Engineer: The target is a bacterial HicB-like antitoxin domain protein: MTRYLILLEQTEAGFAVQVPDLAISAHGENIEAAKQAATDAIRINLEAYQEAGQQVPAEQAISTHLENPDFKDLLFAFIAA

The starting antibody Fv is: VH: QVQLVQSGAEVKKPGSSVKVSCKASGGTSLVNSISWVRQAPGQGLEWMGWIILDNGTANYAQKFQGRVIITADESSNTAYMELNSLKSEDTAVYYCAKRSYTISEDGIITAAYYFDIWGQGTMVTVSS VL: DIVLTQTPLSLPVSLGDQASISCRSSQSLVDSNGDSDLHWYLQKPGQSPKLLIYKASNRQSGVPDRFSGSGSGTDFTLKISRVEAEDLGVYFCSQISRSLPVTFGAGTKLELK

This is the structural model for those sequences.
Amino acid sequence: MTRYLILLEQTEAGFAVQVPDLAISAHGENIEAAKQAATDAIRINLEAYQEAGQQVPAEQAISTHLENPDFKDLLFAFIAA
Amino acid sequence: QVQLVQSGAEVKKPGSSVKVSCKASGGTSLVNSISWVRQAPGQGLEWMGWIILDNGTANYAQKFQGRVIITADESSNTAYMELNSLKSEDTAVYYCAKRSYTISEDGIITAAYYFDIWGQGTMVTVSS
Amino acid sequence: DIVLTQTPLSLPVSLGDQASISCRSSQSLVDSNGDSDLHWYLQKPGQSPKLLIYKASNRQSGVPDRFSGSGSGTDFTLKISRVEAEDLGVYFCSQISRSLPVTFGAGTKLELK
């Protein structure tokens, strides 16, 4: 079971979500919908890497993202995929 | 609980360098960065820079750019601060510090934007 | 850089007095969540700083309820309702989350008259 760090930001239409280690962006009407959209996108992307015979990108330490000034006001969470 | 233990006091001559260590122990943390803060006798606190232990990425306060080198040894969970071309005004206690995080019951991570874990401090005296 | 200005720099008191320390920021410290990212530390002689109050008004675990913080935006106050001997030392305000570099106020020395 692999955990991925996600970043959440409130928007006028709900929440934008990013999975920085996989370069995924998604959106949901609320936090739970955004988490689900990210989970679904992670699953699709992991299947694509596997089908292409490519290695999944390495995860970076959470501190790398937490110290990024572009992310200073975002919410952070882990999701399982 | 995470603890920060620093190397011992040092007496240095002007023009020399000092290297202070800070070992993090006593737990596992997702936030693995160390900041360095100094305090001259009778003076306030002055942030010098930080490092991410996992990959060695460092950021420096502009005042110290070019004189300070912050490094890490991830295998020993230790950060180092080296200050070069020492002057008498560099006489200070040098602290390492880190911020913590919390995880809510629904999995939201909140990083502390304050230092809640401090090393014991390392006195560096620069005198001729 | 964000400048934090503390007043007074020295605060002589008698035990049991109420004490009040001010910190003013050169820029607003309100984050996108509406929190004010101003924090208070106490440093006793020969010791490392210890966190007292985070995000303007929240007491750190183990801090007595005689300590309270208030204010938002640019003007902040730390109050001690009844000063005890263990409260003596230097109080610093600090900001970390709005911009680098991390900055601190110059400190307020709480000392006996």

How does it sit?

Analyst: Every structure and outcome here is computed, not measured in a lab. H: and L: mark the binder's heavy and light chains, each numbered sequentially; unprefixed residues are the target's.

In CDR-H3, H:I109 forms a backbone hydrogen bond with F76 and rests against F76, A77 and F78, while H:I108 meets L75. H:R99 and H:S33 hold E67 on a helix, whose S63 and T64 meet CDR-H1 and CDR-H2. The light chain reaches the K72–D73 loop.

Engineer: Start with H:I109V, at the isoleucine lying along that F76 strand. What does it do to the strength of the complex?

Analyst: It is predicted to weaken it, and no reliable pose emerges. Valine is one carbon smaller and probably covers the hydrophobic strand less fully. The start remains the working design.

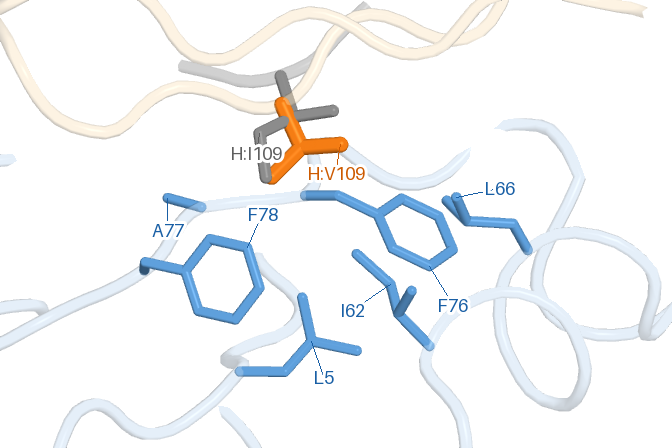
H:I109V near F76, A77 and F78, with the old side chain gray, the new one orange and target residues blue. These views use one predicted model apiece and draw its polar contacts as dashes; the text goes by what most predictions agree on, which may be fewer bonds.

Engineer: H:D54N/H:R99N/H:Y113G changes a contact with A61, the salt bridge to E67 and a hydrogen bond to K72's backbone. Does it at least match the working design?

Analyst: No, its predicted binding falls short, and its placement is uncertain. Losing the positive charge opposite E67 is a plausible cause, but the swaps cannot be separated.

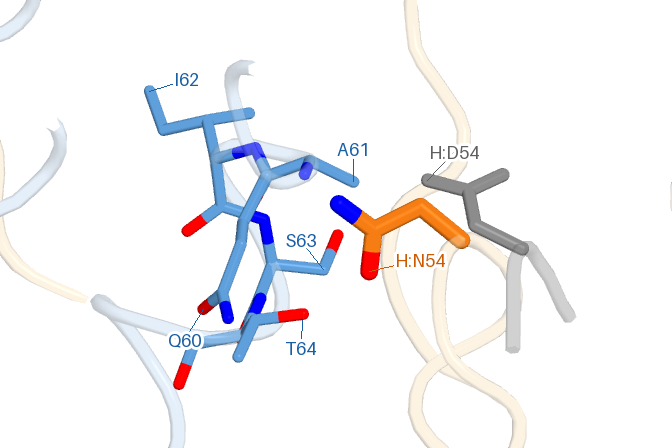
H:D54N overlaid on the earlier pose, near A61, S63 and T64.

Engineer: In H:A111V/L:R98K, the alanine has no stable contact, while the arginine pairs with D73 but lies near the positive K72. Favourable or unfavourable?

Analyst: Strongly favourable in the prediction, so this becomes the working design. H:V111 nestles against L66 and F76, and L:K98 lies along K72 without the D73 salt bridge. CDR-H1 gains contacts with E67, including backbone hydrogen bonds from H:N32 and H:S33. Meanwhile H:N32 and H:I52 leave S63, and H:W50 leaves E67. Filling a hydrophobic gap may help, as may easing charge repulsion; neither swap earns the credit alone.

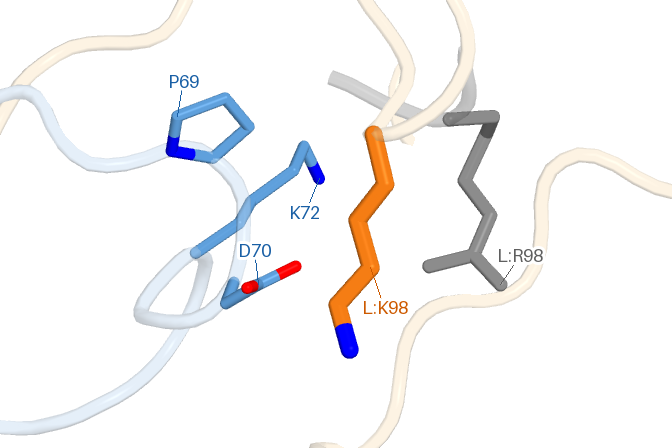
L:R98K near P69, D70 and K72, with the old binder overlaid on the mutant's pose.

Engineer: H:I52 now leans on E67. Does H:I52N bind more tightly than the working design?

Analyst: Yes, it is predicted to, and the swap carries forward. Asparagine hydrogen-bonds to both the backbone and side chain of S63, and H:L30 gains contact with I62. An amide seems to suit this polar helix face better than a hydrocarbon does.

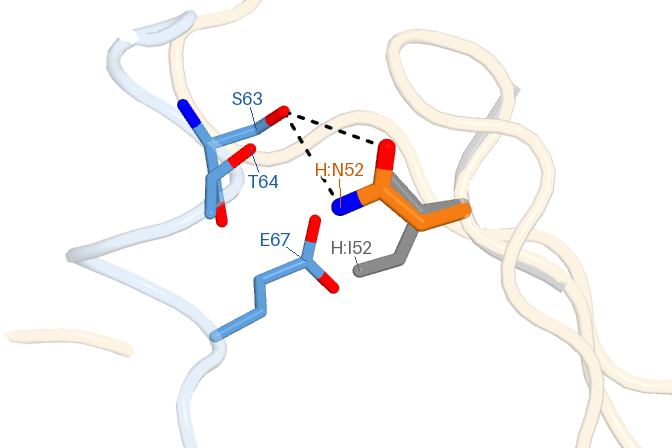
H:I52N beside S63, T64 and E67.

Engineer: Next is H:L53I/H:N55D/L:D31N. The leucine has no lasting contact, the asparagine hydrogen-bonds to T64, and the aspartate sits against the similarly charged D73. Stronger or weaker?

Analyst: Stronger, as modelled, and all three swaps join the working design. H:I53 still has no regular partner, and H:D55 keeps the T64 bond. L:N31 stays against D73 and L:S32 gains hydrogen bonds to it, while H:D54 leaves A61. Relief of repulsion between two acids is a likely explanation, though that swap is not isolated.

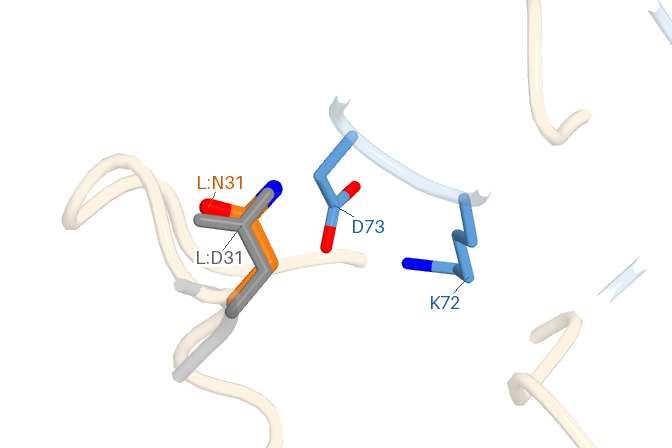
L:D31N beside K72 and D73.

Engineer: H:D55F/H:V111I replaces the partner of T64 and the valine against L66 and F76. Keep, cut or indifferent?

Analyst: Cut; computed binding worsens sharply, with no dependable pose. Phenylalanine's side chain cannot make the T64 hydrogen bond, and isoleucine may crowd the space that valine fills.

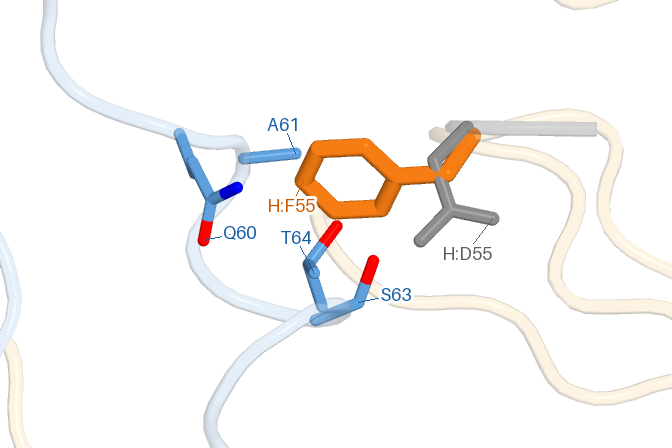
H:D55F overlaid on the earlier pose, near A61, S63 and T64.

Engineer: H:D106 grazes K35, and H:Y113 and L:K98 both rest on K72. What does H:D106G/H:Y113E/L:K98R do to the complex?

Analyst: It weakens it greatly in the prediction and leaves the arrangement unresolved. Glutamate could in principle pair with K72, but it lacks the ring that lysine can lie against. A more flexible loop or the returning arginine could also contribute.

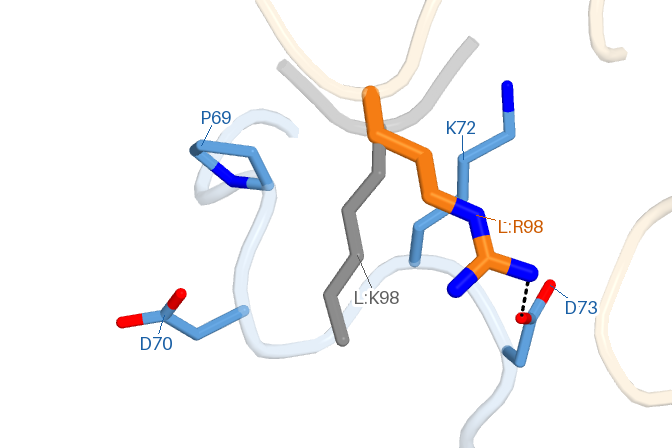
L:K98R near D70, K72 and D73.

Engineer: H:L30 covers I62, L66 and F78, and H:I108 touches L75. Is H:L30G/H:I108T at least as good as the working design?

Analyst: No, it is predicted to fall far short, without a convincing pose. Both swaps remove nonpolar surface, probably leaving hydrophobic parts of the target uncovered.

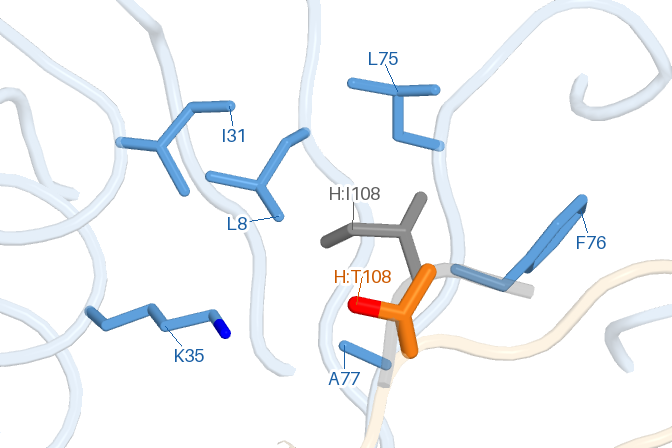
H:I108T near K35, L75 and A77.

Engineer: H:L30E/H:V31P/L:N31D alters that same leucine, the valine on E67 and the asparagine on D73. Is it favourable for binding?

Analyst: The prediction is very unfavourable, and the contacts cannot be read with confidence. Each swap has a possible cost: charge on a hydrophobic patch, proline constraining CDR-H1, and an acid back beside D73.

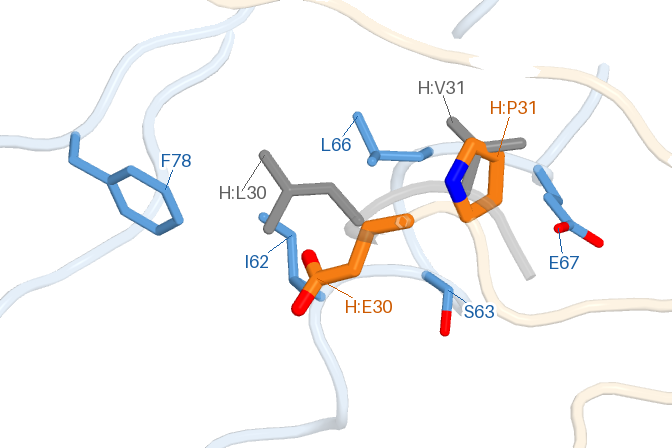
H:L30E/H:V31P near I62, L66, E67 and F78.

Engineer: H:L30I/H:S33T/L:N31D again changes the partners of the hydrophobic patch and D73, plus the serine hydrogen-bonded to E67. Does it bind more tightly?

Analyst: No, modelled binding is much weaker. H:I30 reaches only I62, H:T33 merely brushes S63 and E67, and L:D31 faces D73's like charge. H:N52 also loses its bond to S63's backbone. Branching close to the backbone may fit CDR-H1 poorly here, although the repulsion clouds that reading.

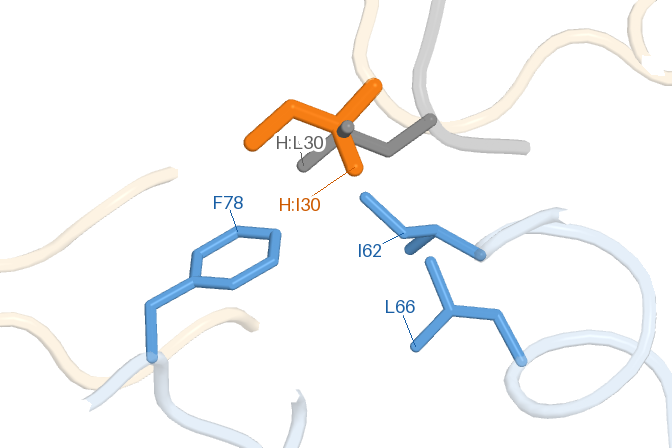
H:L30I with I62, L66 and F78.

Engineer: H:L30W/H:V31H puts rings in place of the leucine on I62, L66 and F78 and the valine on E67. A stronger binder or a weaker one?

Analyst: A far weaker one, by the prediction. Tryptophan keeps I62 and L66 but misses F78, and histidine only skims S63 and E67. Extra bulk apparently does not substitute for fit.

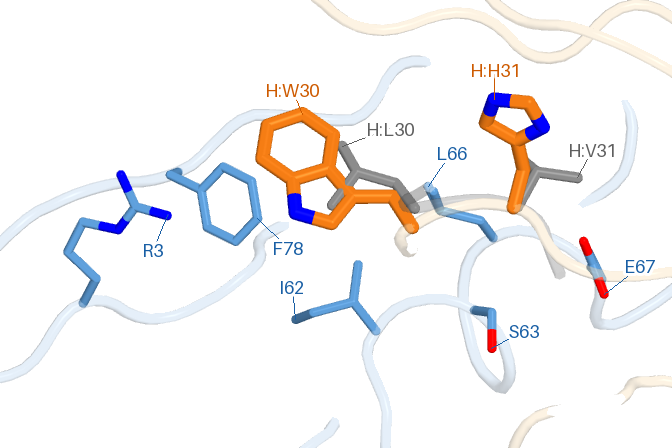
H:L30W/H:V31H with I62, L66, E67 and F78.

Engineer: H:L30D/H:R99L/L:D37F changes the leucine on that patch and the residues salt-bridged to E67 and K72, the latter also near D73. Your call?

Analyst: Cut; expected binding drops steeply, and no clear pose remains. The mutant offers charge to a nonpolar surface and nonpolar groups to charged ones, so any of the swaps could be responsible.

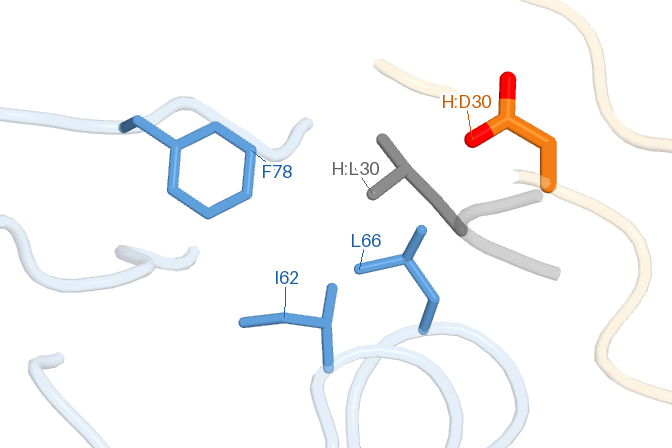
H:L30D overlaid on the earlier pose, near I62, L66 and F78.

Engineer: How does H:L30E/H:N52H affect the complex? It replaces the same leucine and the asparagine bonded to S63.

Analyst: It is predicted to weaken it badly, leaving the placement in doubt. Burying glutamate among hydrophobic residues is probably costly, and histidine may not reproduce the amide's hydrogen-bond geometry.

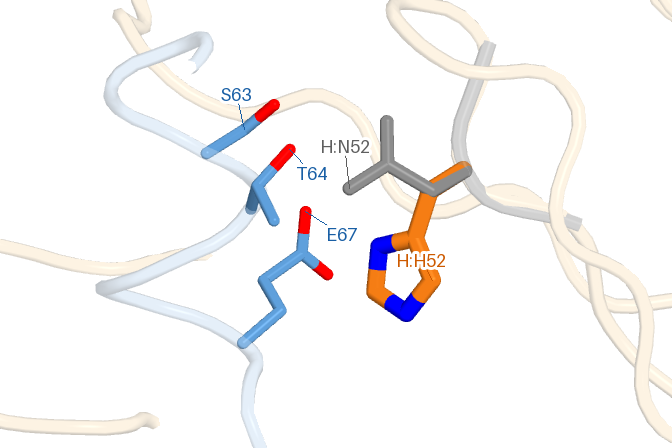
H:N52H overlaid on the earlier pose, near S63, T64 and E67.

Engineer: H:L30V changes only the residue touching I62, L66 and F78. Favourable or unfavourable?

Analyst: Highly unfavourable, as computed. Valine holds no consistent contact with the target, though H:D54 regains A61. This mutant isolates the position, and it suggests that being hydrophobic is not enough without leucine's reach.

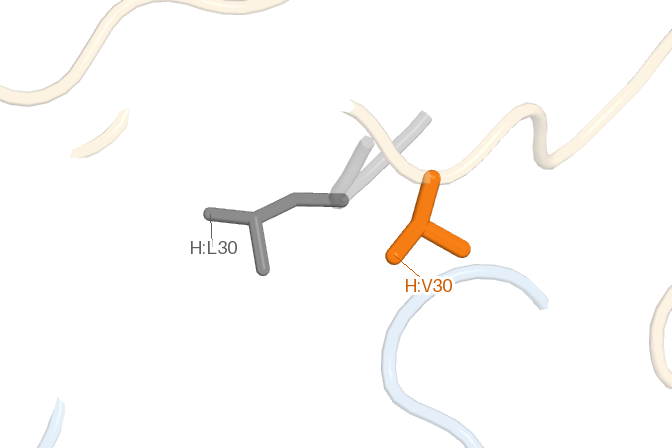
H:L30V with the old binder overlaid on the mutant's pose.

Engineer: H:N32 and H:S33 both hydrogen-bond to E67 through their backbones, and the serine also uses its hydroxyl. Does H:N32H/H:S33K clear the bar set by the working design?

Analyst: No, predicted binding is far below it, with no trustworthy pose. Lysine might seem a natural partner for E67, but larger side chains may keep the loop's backbone from approaching it.

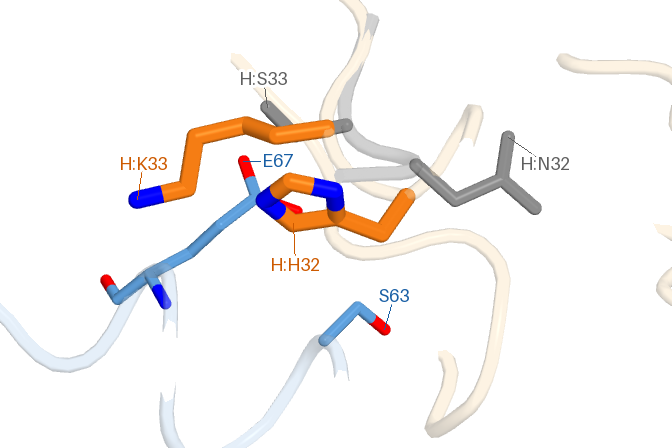
H:N32H/H:S33K overlaid on the earlier pose, near S63 and E67.

Engineer: H:R99K/L:S32T changes the arginine paired with E67 and the serine hydrogen-bonded to D73. Is binding tighter?

Analyst: No, it is predicted to be essentially unchanged, so the working design stays. H:K99 retains the salt bridge and also lies against E67, while L:T32 makes only glancing contact with K72 and D73. Either positive side chain may serve E67, though a gain and a loss could be cancelling.

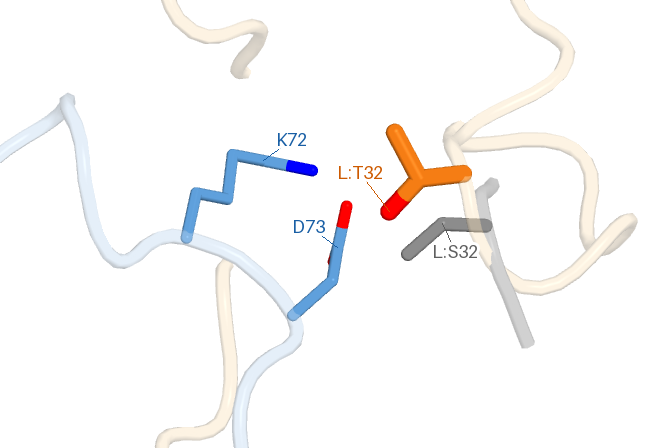
L:S32T beside K72 and D73.

Engineer: H:V31I/H:D55G replaces the valine against E67 and the aspartate bonded to T64. Keep, cut or indifferent?

Analyst: Cut; modelled binding is much worse. H:I31 touches L66 as well as E67, and H:D106 gains a backbone hydrogen bond to K35. However, H:G55 loses T64, and H:N52 loses its bonds to S63. The added contacts apparently cannot offset the loosening of CDR-H2.

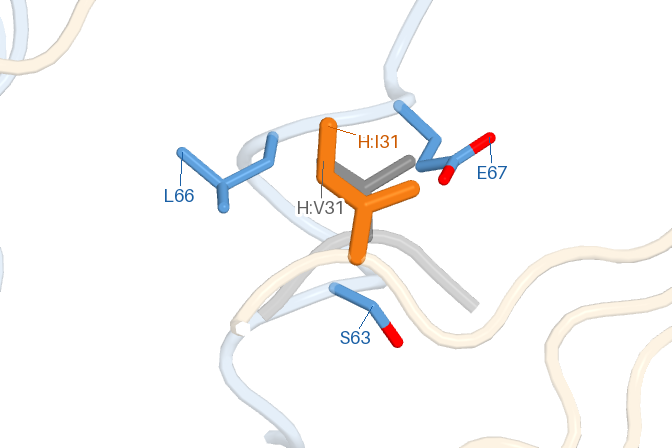
H:V31I near S63, L66 and E67.

Engineer: Which design comes out best?

Analyst: The one carrying H:I52N/H:L53I/H:N55D/H:A111V/L:D31N/L:R98K. It is predicted to bind far better than the start, with a confidently modelled interface.

Its sequence is: VH: QVQLVQSGAEVKKPGSSVKVSCKASGGTSLVNSISWVRQAPGQGLEWMGWINIDDGTANYAQKFQGRVIITADESSNTAYMELNSLKSEDTAVYYCAKRSYTISEDGIITVAYYFDIWGQGTMVTVSS VL: DIVLTQTPLSLPVSLGDQASISCRSSQSLVNSNGDSDLHWYLQKPGQSPKLLIYKASNRQSGVPDRFSGSGSGTDFTLKISRVEAEDLGVYFCSQISKSLPVTFGAGTKLELK

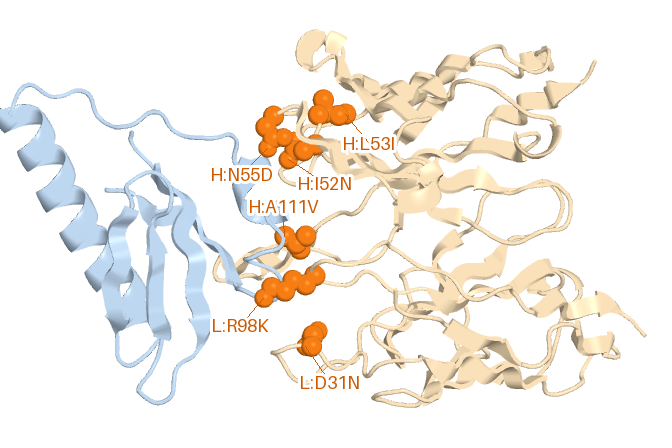
The whole final complex, with the target pale blue, the binder pale orange and side chains that differ from the start as orange spheres.

Engineer: What does this target want from a binder?

Analyst: The predictions favor closely fitted aliphatic side chains on its hydrophobic surface: H:L30 on I62, L66 and F78, H:I109 along F76 and F78, H:V111 on L66 and F76, and H:I108 on L75. The evidence is cleanest for H:L30 and H:I109, where shortening to valine is by itself enough to lower predicted binding.

On the helix's polar face, they favor compact hydrogen-bonding residues: H:N52 for S63, also supported by a single swap, H:D55 for T64, and H:S33 with its neighbouring backbone for E67. A positive charge at H:99 completes the hold on E67. At the loop, they favor neutral L:N31 beside D73, with H:Y113, L:K98 and the acidic L:D37 around K72.

Avoid shortening H:L30. On the less direct evidence of combined swaps, also avoid charge or bulk there, larger residues at H:32 and H:33, a side chain at H:55 that cannot hydrogen-bond, and an acid at L:31.